# Side-chain substitutions in a nanobody against a Dietzia SnoaL-like protein

The target is a SnoaL-like domain-containing protein from Dietzia. Its site spans two helical stretches and neighboring loops, mixing nonpolar side chains, charged groups and exposed backbone.

Target sequence: MKFEMPGNCGNSPRMQTVAEFARAWGEADSEFFGEWFSGEPEWAVLPGEASTSDVMNNLRGDIEELQILDVVTHGKFGSVDGTARTKSGDRLHFAHFLVFTSAAKSGKIASIRSYLVGA

Starting nanobody: QVQLVESGGGLVQVGGSLRLSCVVSGSISSLNLIGWYRQAPGKRREMVADIFFEDLTNYAGSVKGRFTISRDNAKKTSYLQMNNVKPEDTGVYYCRLLNGDSYWGQGTQVTVSS

In silico complex, binder last:
């Protein structure tokens, strides 16, 4: 997978973790999730009613390019948005909104809302 | 005091099937990621399959379409269904739990013969 992000998306440990979530999501890097999930976090994919596992299993491994646009963090909250292109040439826009267990840099991911919009 | 115990290994003919089980016991608050790794003689241990967050799964390219990982959270057990096995599937299969810390089972031998 080709991965790109702005040079300043990693200004803090929390920003680095949030950017790495997006990379790990795009690359299906399960090591990141095993390290950073606080057990089994809440993870919802929006819009729609399909289960998160079904959506993510069908999408993961097919992403060829992923570009982060912005990373924003405050306290225990973090968000990352960008675009992805699949191997079939489809483009989607994503935003992940993350809530950590605490504001400390060692806080784990407790919940995720993933917004996926096709172009 | 987390323990992982693999079972179900053994001798299997090329093209055959085998099902491995991994039972997790001890004081564990969650099953973040549970997976299967294998090591052939003289090679590095490699990921075969893992599963986390309900049913998110990953497979090594060499086993995709032939192996299926699953788990039963109530029984704290993971399964690896190995179908259409090949000689290159021979090795020691290890169960792994990653929940901030990494835990490994003792391994179970799988030998594919023609």
């Amino acid at each position: 997978m080709k991965f790109e992000m702005p040079g300043n998306c990693g200004n803090s440990p929390r920003m680095q973790t949030v950017a790495e979530f997006a990379r790990a999501w795009g690359e299906a890097d399960s090591e990141f999730f095993g390290e950073w999930f606080s057990g089994e976090p809440e993870w919802a994919v929006l819009p729609g009613e399909a289960s998160t596992s079904d959506v993510m299993n069908n999408l993961r491994g097919d992403i060829e390019e992923l570009q982060i646009l912005d990373v924003v963090t405050h306290g225990k909250f973090g968000s990352v948005d960008g675009t992805a292109r699949t191997k079939s040439g489809d483009r989607l826009h994503f935003a992940h909104f993350l809530v950590f267990t605490s504001a400390a840099k060692s806080g784990k991911i407790a919940s995720i809302r993933s917004y996926l919009v096709g172009a | 005091q987390v323990q992982l115990v693999e079972s179900g290994g053994g001798l299997v003919q090329v093209g055959g099937s085998l099902r491995l089980s991994c039972v997790v016991s001890g004081s564990i608050s969650s099953l973040n990621l549970i997976g299967w790794y294998r090591q052939a003689p003289g090679k590095r241990r490699e990921m075969v399959a893992d599963i986390f967050f309900e049913d998110l799964t990953n497979y090594a390219g060499s086993v995709k379409g032939r192996f299926t990982i699953s788990r039963d959270n109530a029984k704290k057990t993971s399964y690896l269904q190995m179908n259409n096995v090949k000689p290159e599937d021979t090795g020691v299969y290890y169960c792994r739990l990653l929940n901030g810390d990494s835990y490994w089972g003792q391994g179970t031998q799988v030998t594919v013969s023609s």

All structures and outcomes here are computed predictions, not experimental measurements. Numbering is sequential along each chain and follows no antibody scheme. Every substitution is made in the binder and judged against the working design, the best so far.

## Round 1

The starting design receives L to F at position 33 (CDR1) and N to L at position 58 (CDR2). The original leucine rests on target S30 and G34, and the asparagine hydrogen-bonds to target R60. Predicted binding is much weaker. No reliable pose emerges, so crowding and a lost hydrogen bond are only possible explanations.

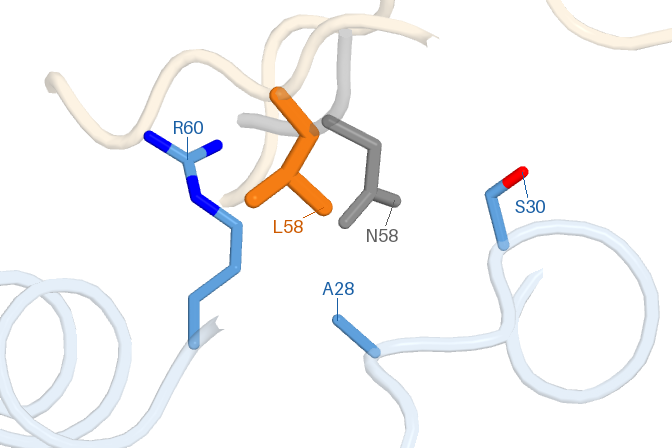
N to L at position 58 near target A28, S30 and R60, with the old side chain gray, the new one orange and target residues blue. Each close-up shows one of several predicted models, with close polar atoms joined by dashes; a bond that most other predictions lack is treated as absent in the text.

## Round 2

F to Q at position 52 replaces a CDR2 ring lying against target S30 and F33. The variant is predicted to bind worse. Its placement is uncertain, but polar glutamine probably covers this patch poorly.

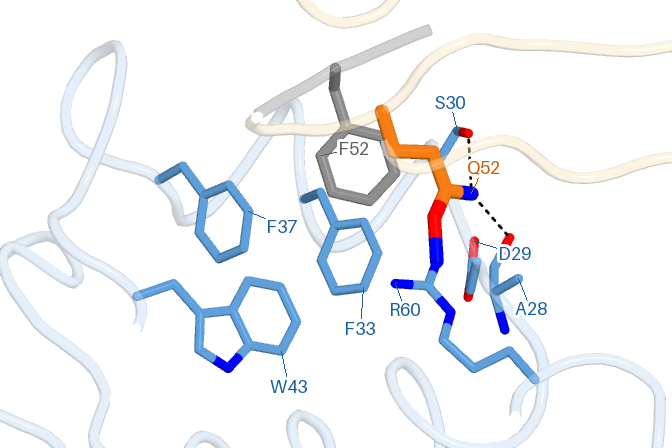
F to Q at position 52, with target S30 and F33.

## Round 3

CDR2 takes F to L at position 53, which contacts target F37, P41, W43 and T52, and L to R at position 56, which contacts target W43, S53 and M56. The pair is predicted to diminish binding greatly. No dependable pose results; lost aromatic surface or a charge among nonpolar residues could be responsible.

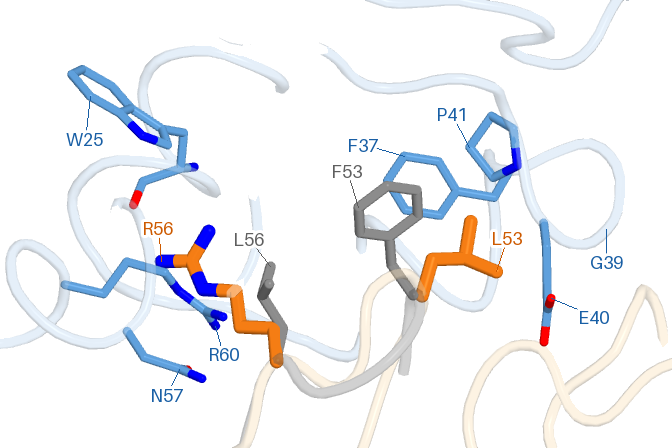
F to L at position 53 and L to R at position 56, overlaid on the earlier pose near target F37, P41 and N57.

## Round 4

In CDR1, S to F at position 30 accompanies L to P at position 31. The serine grazes target G39, while the leucine has no persistent contact. Predicted binding is far weaker. The complex is unresolved, and one possibility is that proline distorts the loop.

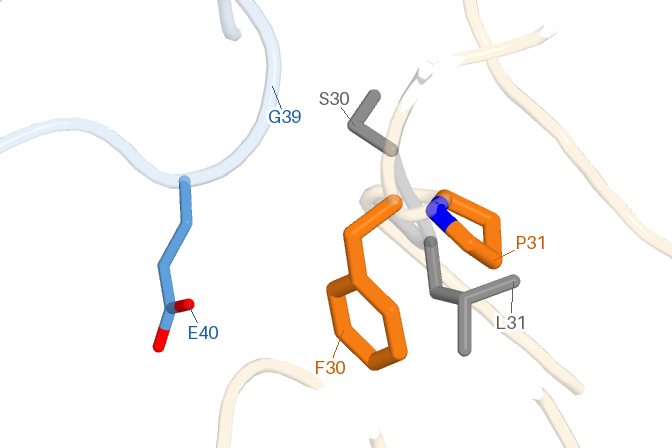
S to F at position 30 and L to P at position 31, with target G39 and E40.

## Round 5

N to R at position 99 alters a CDR3 residue that only brushes target G34. This design is predicted to bind much worse. It has no settled pose, perhaps because a long, charged side chain fits badly here.

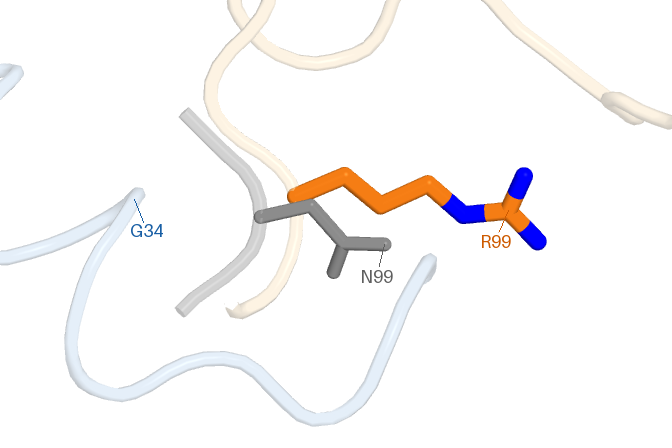
N to R at position 99, beside target G34.

## Round 6

N to V at position 32 (CDR1) comes with N to S at position 99. The first asparagine hydrogen-bonds to the backbone of target G34 and F37, and the second skims G34. Predicted binding is stronger, and both substitutions enter the working design.

Valine sits against target G34, F37 and G39, while serine hydrogen-bonds to the backbone of target S38. Some contacts elsewhere disappear, including the hydrogen bond from binder D50 to target S30. Compact side chains may suit this glycine-containing surface, though neither substitution can be credited alone.

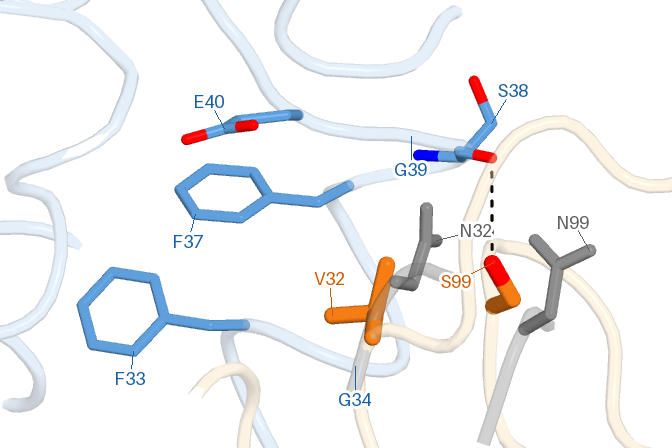
N to V at position 32 and N to S at position 99, with target G34, F37, S38 and G39.

## Round 7

The substitutions are L to A at position 33, which touches target S30, and F to Y at position 53, now against target E40. Together they are predicted to diminish binding. Tyrosine packs broadly and hydrogen-bonds to the backbone of target P41 and W43, but alanine hardly reaches the target. Binder L98 and G100 also lose their hold on target G34, so the losses may outweigh the gains.

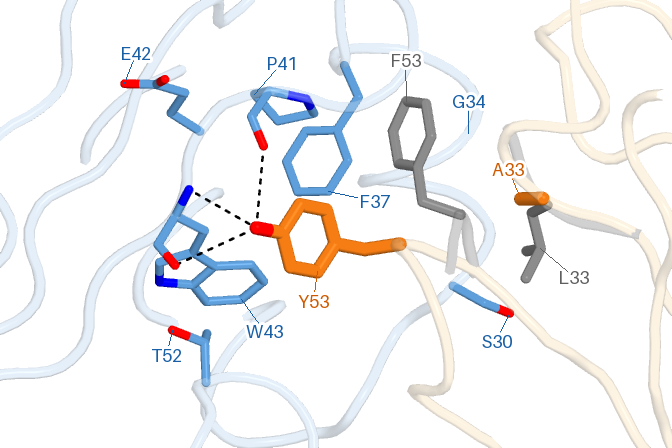
F to Y at position 53 and L to A at position 33 near target S30, P41 and W43, with the old binder overlaid on the new pose.

## Round 8

L to W at position 56 enlarges a side chain resting on target M56. Predicted binding is weaker. Tryptophan reaches target A28, F33, W43 and M56, while binder V32 loses target F37. These contacts do not clearly explain the result.

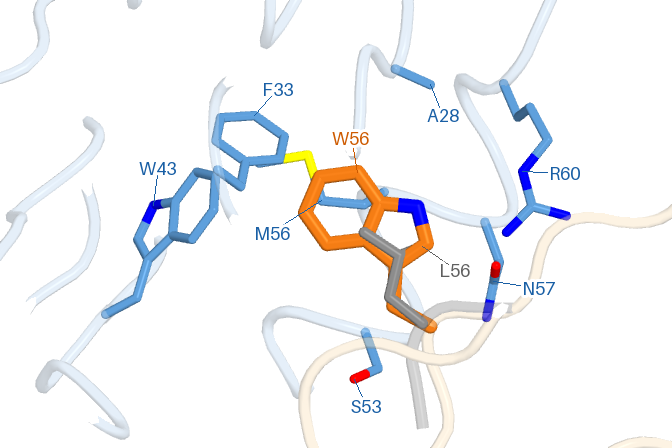
L to W at position 56 near target A28, F33, W43 and M56, with the old binder overlaid on the new pose.

## Round 9

V to Y at position 32 is paired with R to H at position 96 (CDR3). Valine contacts target G34, F37 and G39, and arginine forms a salt bridge with target E31. The variant is predicted to bind far worse. It cannot be placed reliably; tyrosine may be too bulky, and the shorter, mostly neutral histidine is unlikely to keep the bridge.

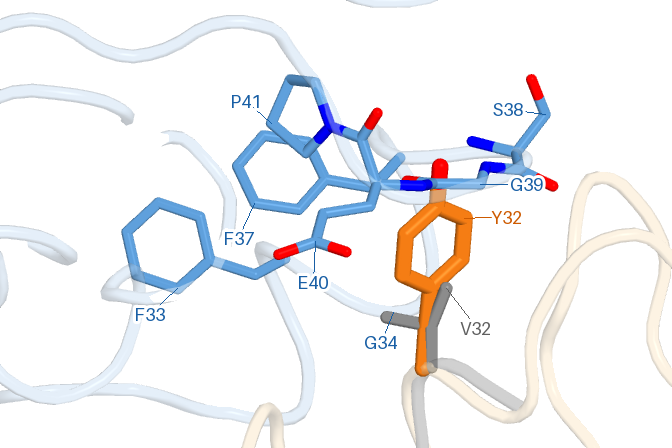
V to Y at position 32, overlaid on the earlier pose near target G34, F37 and G39.

## Round 10

S to F at position 30 returns alone, replacing a serine in marginal contact with target G39 and E40. It is predicted to boost binding and joins the working design. The ring lies against both residues, probably burying more surface, and binder E54 gains a hydrogen bond to target N57. This points to proline as the problem in round 4, although the background differs.

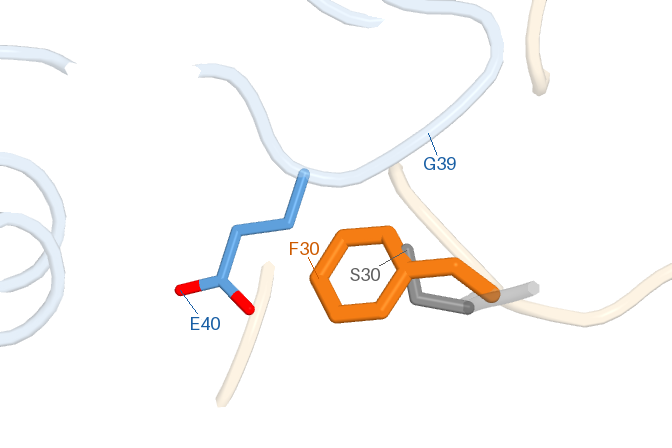
S to F at position 30, with target G39 and E40.

## Round 11

L to W at position 56, now touching target L59, is combined with G to E at position 100 (CDR3). The glycine backbone hydrogen-bonds to target G34, F37 and K108. Predicted binding is much weaker. No trustworthy pose is available, but a glutamate side chain could obstruct this close backbone approach.

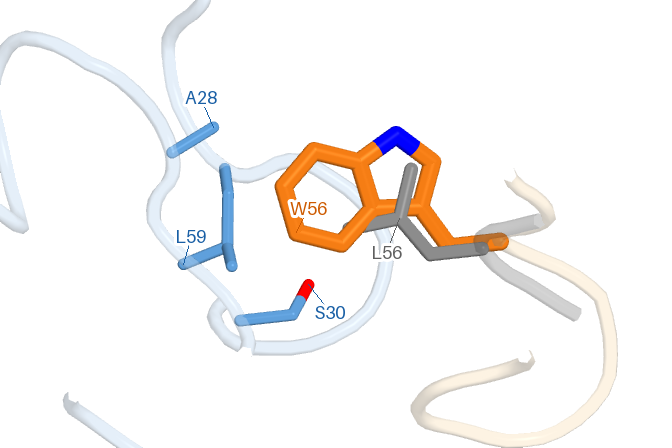
L to W at position 56, overlaid on the earlier pose near target A28, S30 and L59.

## Round 12

This round makes F to Y at position 30, which contacts target G39 and E40, and F to L at position 53, which contacts target E40, S53, M56 and N57. The design is predicted to bind worse. Tyrosine retains only target E40 and leucine meets only target V55, suggesting that reduced packing is the cost.

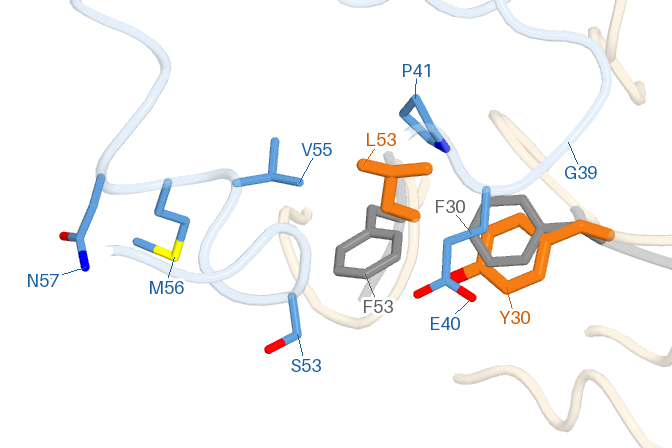
F to L at position 53 and F to Y at position 30, with target G39, E40, V55 and M56.

## Round 13

L to W at position 56 is tried alone, replacing the leucine against target L59. Predicted binding is weaker. Tryptophan adds target A28 and M56, but binder F53 and E54 both lose target N57, which may offset the gain.

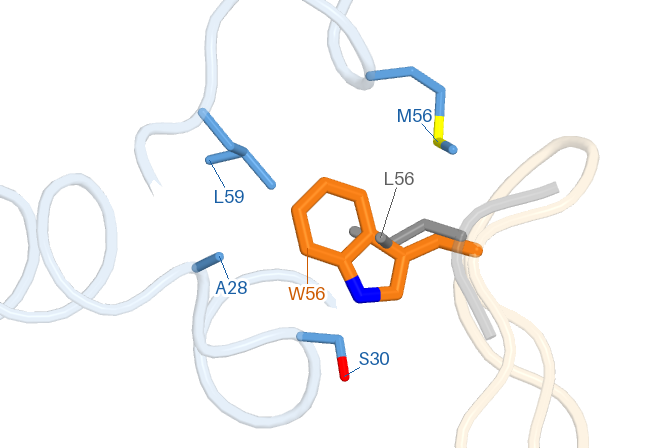
L to W at position 56, with target A28, M56 and L59.

## Round 14

R to S at position 96 replaces the salt-bridge partner of target E31. The substitution is predicted to diminish binding sharply. No credible pose remains, consistent with that charge pair anchoring the interface.

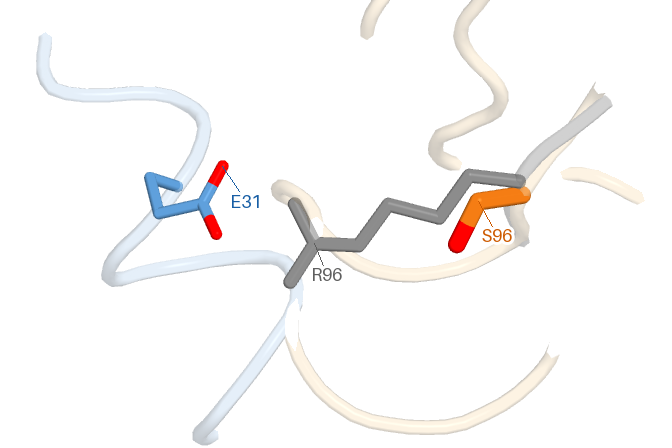
R to S at position 96, overlaid on the earlier pose near target E31.

## Round 15

S to D at position 99 changes a residue now lightly touching target G34, F37 and S38. Predicted binding is far weaker. Aspartate just grazes target G34, and binder V32, F52 and F53 each lose a packing partner, though F53 gains target P41. Together with round 5, this suggests that position 99 tolerates neither charge.

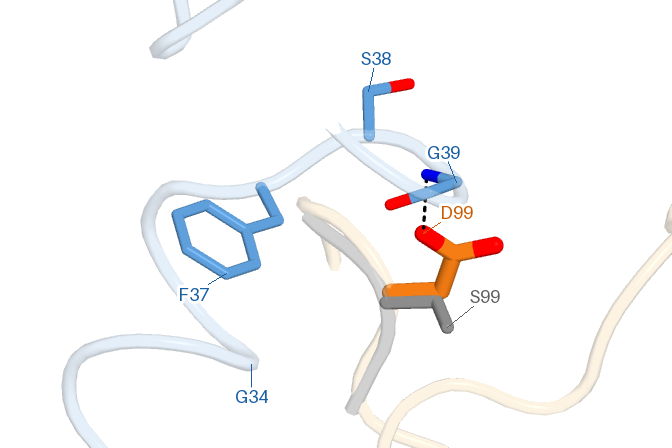
S to D at position 99, with target G34, F37 and S38.

## Round 16

CDR2 receives E to L at position 54, which hydrogen-bonds to target N57, and L to W at position 56, which contacts target L59. The variant is predicted to bind better and becomes the working design.

The new leucine rests on target S53 and M56. Tryptophan contacts target A28, F33, M56 and R60 and hydrogen-bonds to N57, while binder F53 shifts from target E40 to F37 and P41. Since tryptophan alone is unfavorable, the pair may cooperate around target M56, but leucine at position 54 is never tested separately.

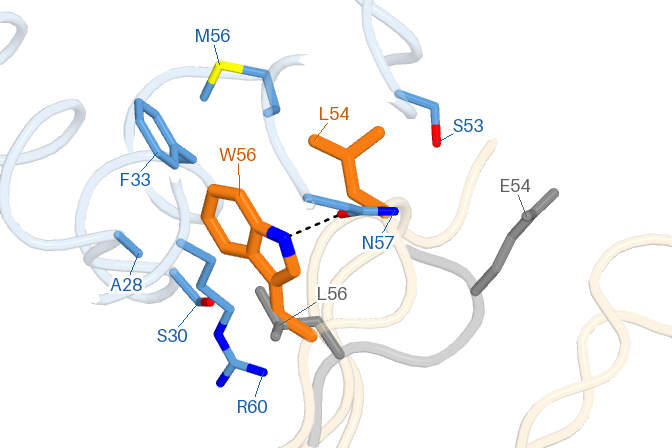
L to W at position 56 and E to L at position 54, with target F33, S53, M56, N57 and R60.

## Round 17

F to G at position 30 removes the ring against target G39 and E40, and L to W at position 98 enlarges a CDR3 residue against target E31, G34 and E35. Predicted binding is much weaker. Glycine scarcely meets the target, tryptophan misses target E35, and the salt bridge from binder R96 disappears. Any of these losses could contribute.

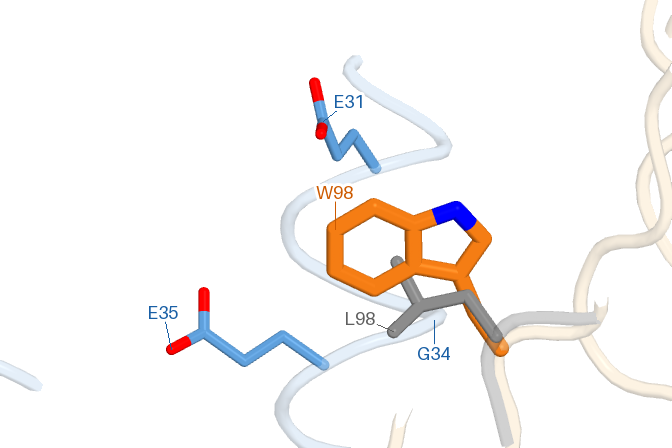
L to W at position 98, with target E31, G34 and E35.

## Round 18

L to A at position 54, which touches target S53 and M56, accompanies L to I at position 98, which touches target E31, G34 and E35. The pair is predicted to diminish binding greatly. With no reliable pose, lost nonpolar surface and an awkward fit of isoleucine's branch both remain plausible.

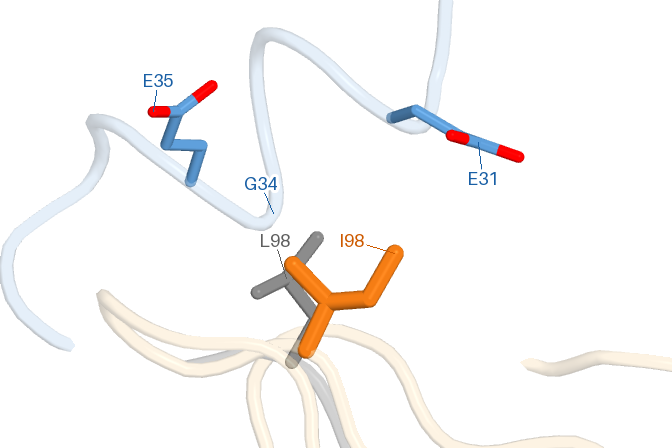
L to I at position 98, with target E31, G34 and E35.

## Round 19

L to F at position 33, against target S30, is joined by R to N at position 96, the partner of target E31. This variant is predicted to bind much worse. Its pose is undetermined, but asparagine cannot form the salt bridge, and phenylalanine may add crowding.

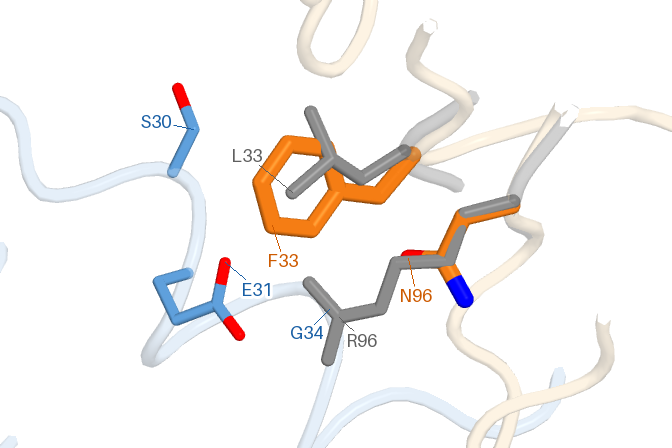
L to F at position 33 and R to N at position 96, overlaid on the earlier pose near target S30, E31 and G34.

## Final design

The best design comes from round 16 and is predicted to bind far better than the start, with a confidently modelled interface. It carries S to F at position 30, N to V at position 32, E to L at position 54, L to W at position 56 and N to S at position 99.

Final sequence: QVQLVESGGGLVQVGGSLRLSCVVSGSISFLVLIGWYRQAPGKRREMVADIFFLDWTNYAGSVKGRFTISRDNAKKTSYLQMNNVKPEDTGVYYCRLLSGDSYWGQGTQVTVSS

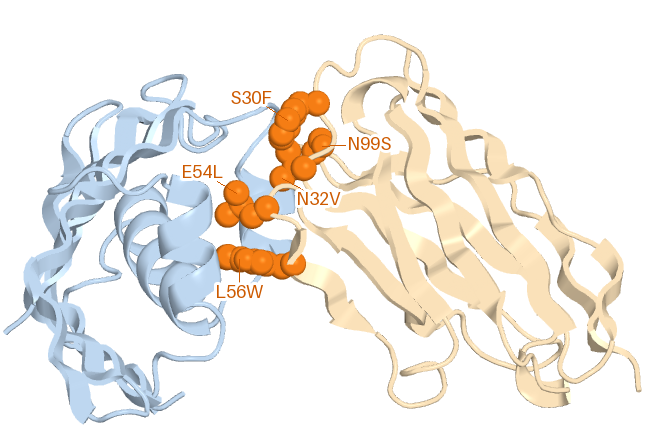
The final complex, with the target pale blue, the binder pale orange and side chains that differ from the start as orange spheres.

## What the target wants from a binder

In CDR3, the predictions favor arginine at position 96 to pair with target E31, and a small, neutral residue at position 99. They also favor keeping binder L98 against the target helix and G100 for backbone hydrogen bonds, although both are changed only in paired substitutions.

In CDR1, the favored pattern is phenylalanine at position 30 over target G39 and E40, compact valine at position 32 and leucine at position 33. In CDR2, it is a nonpolar cluster of F52, F53, L54 and W56 covering target F33, F37, P41 and M56, with binder T57 and N58 hydrogen-bonding to target R60. Tryptophan at position 56 is favored only alongside leucine at position 54.

The predictions argue most directly against removing binder R96, placing a charge at position 99 or exchanging the ring at position 52 for glutamine. They also caution against larger side chains that gain contacts while their neighbors lose them.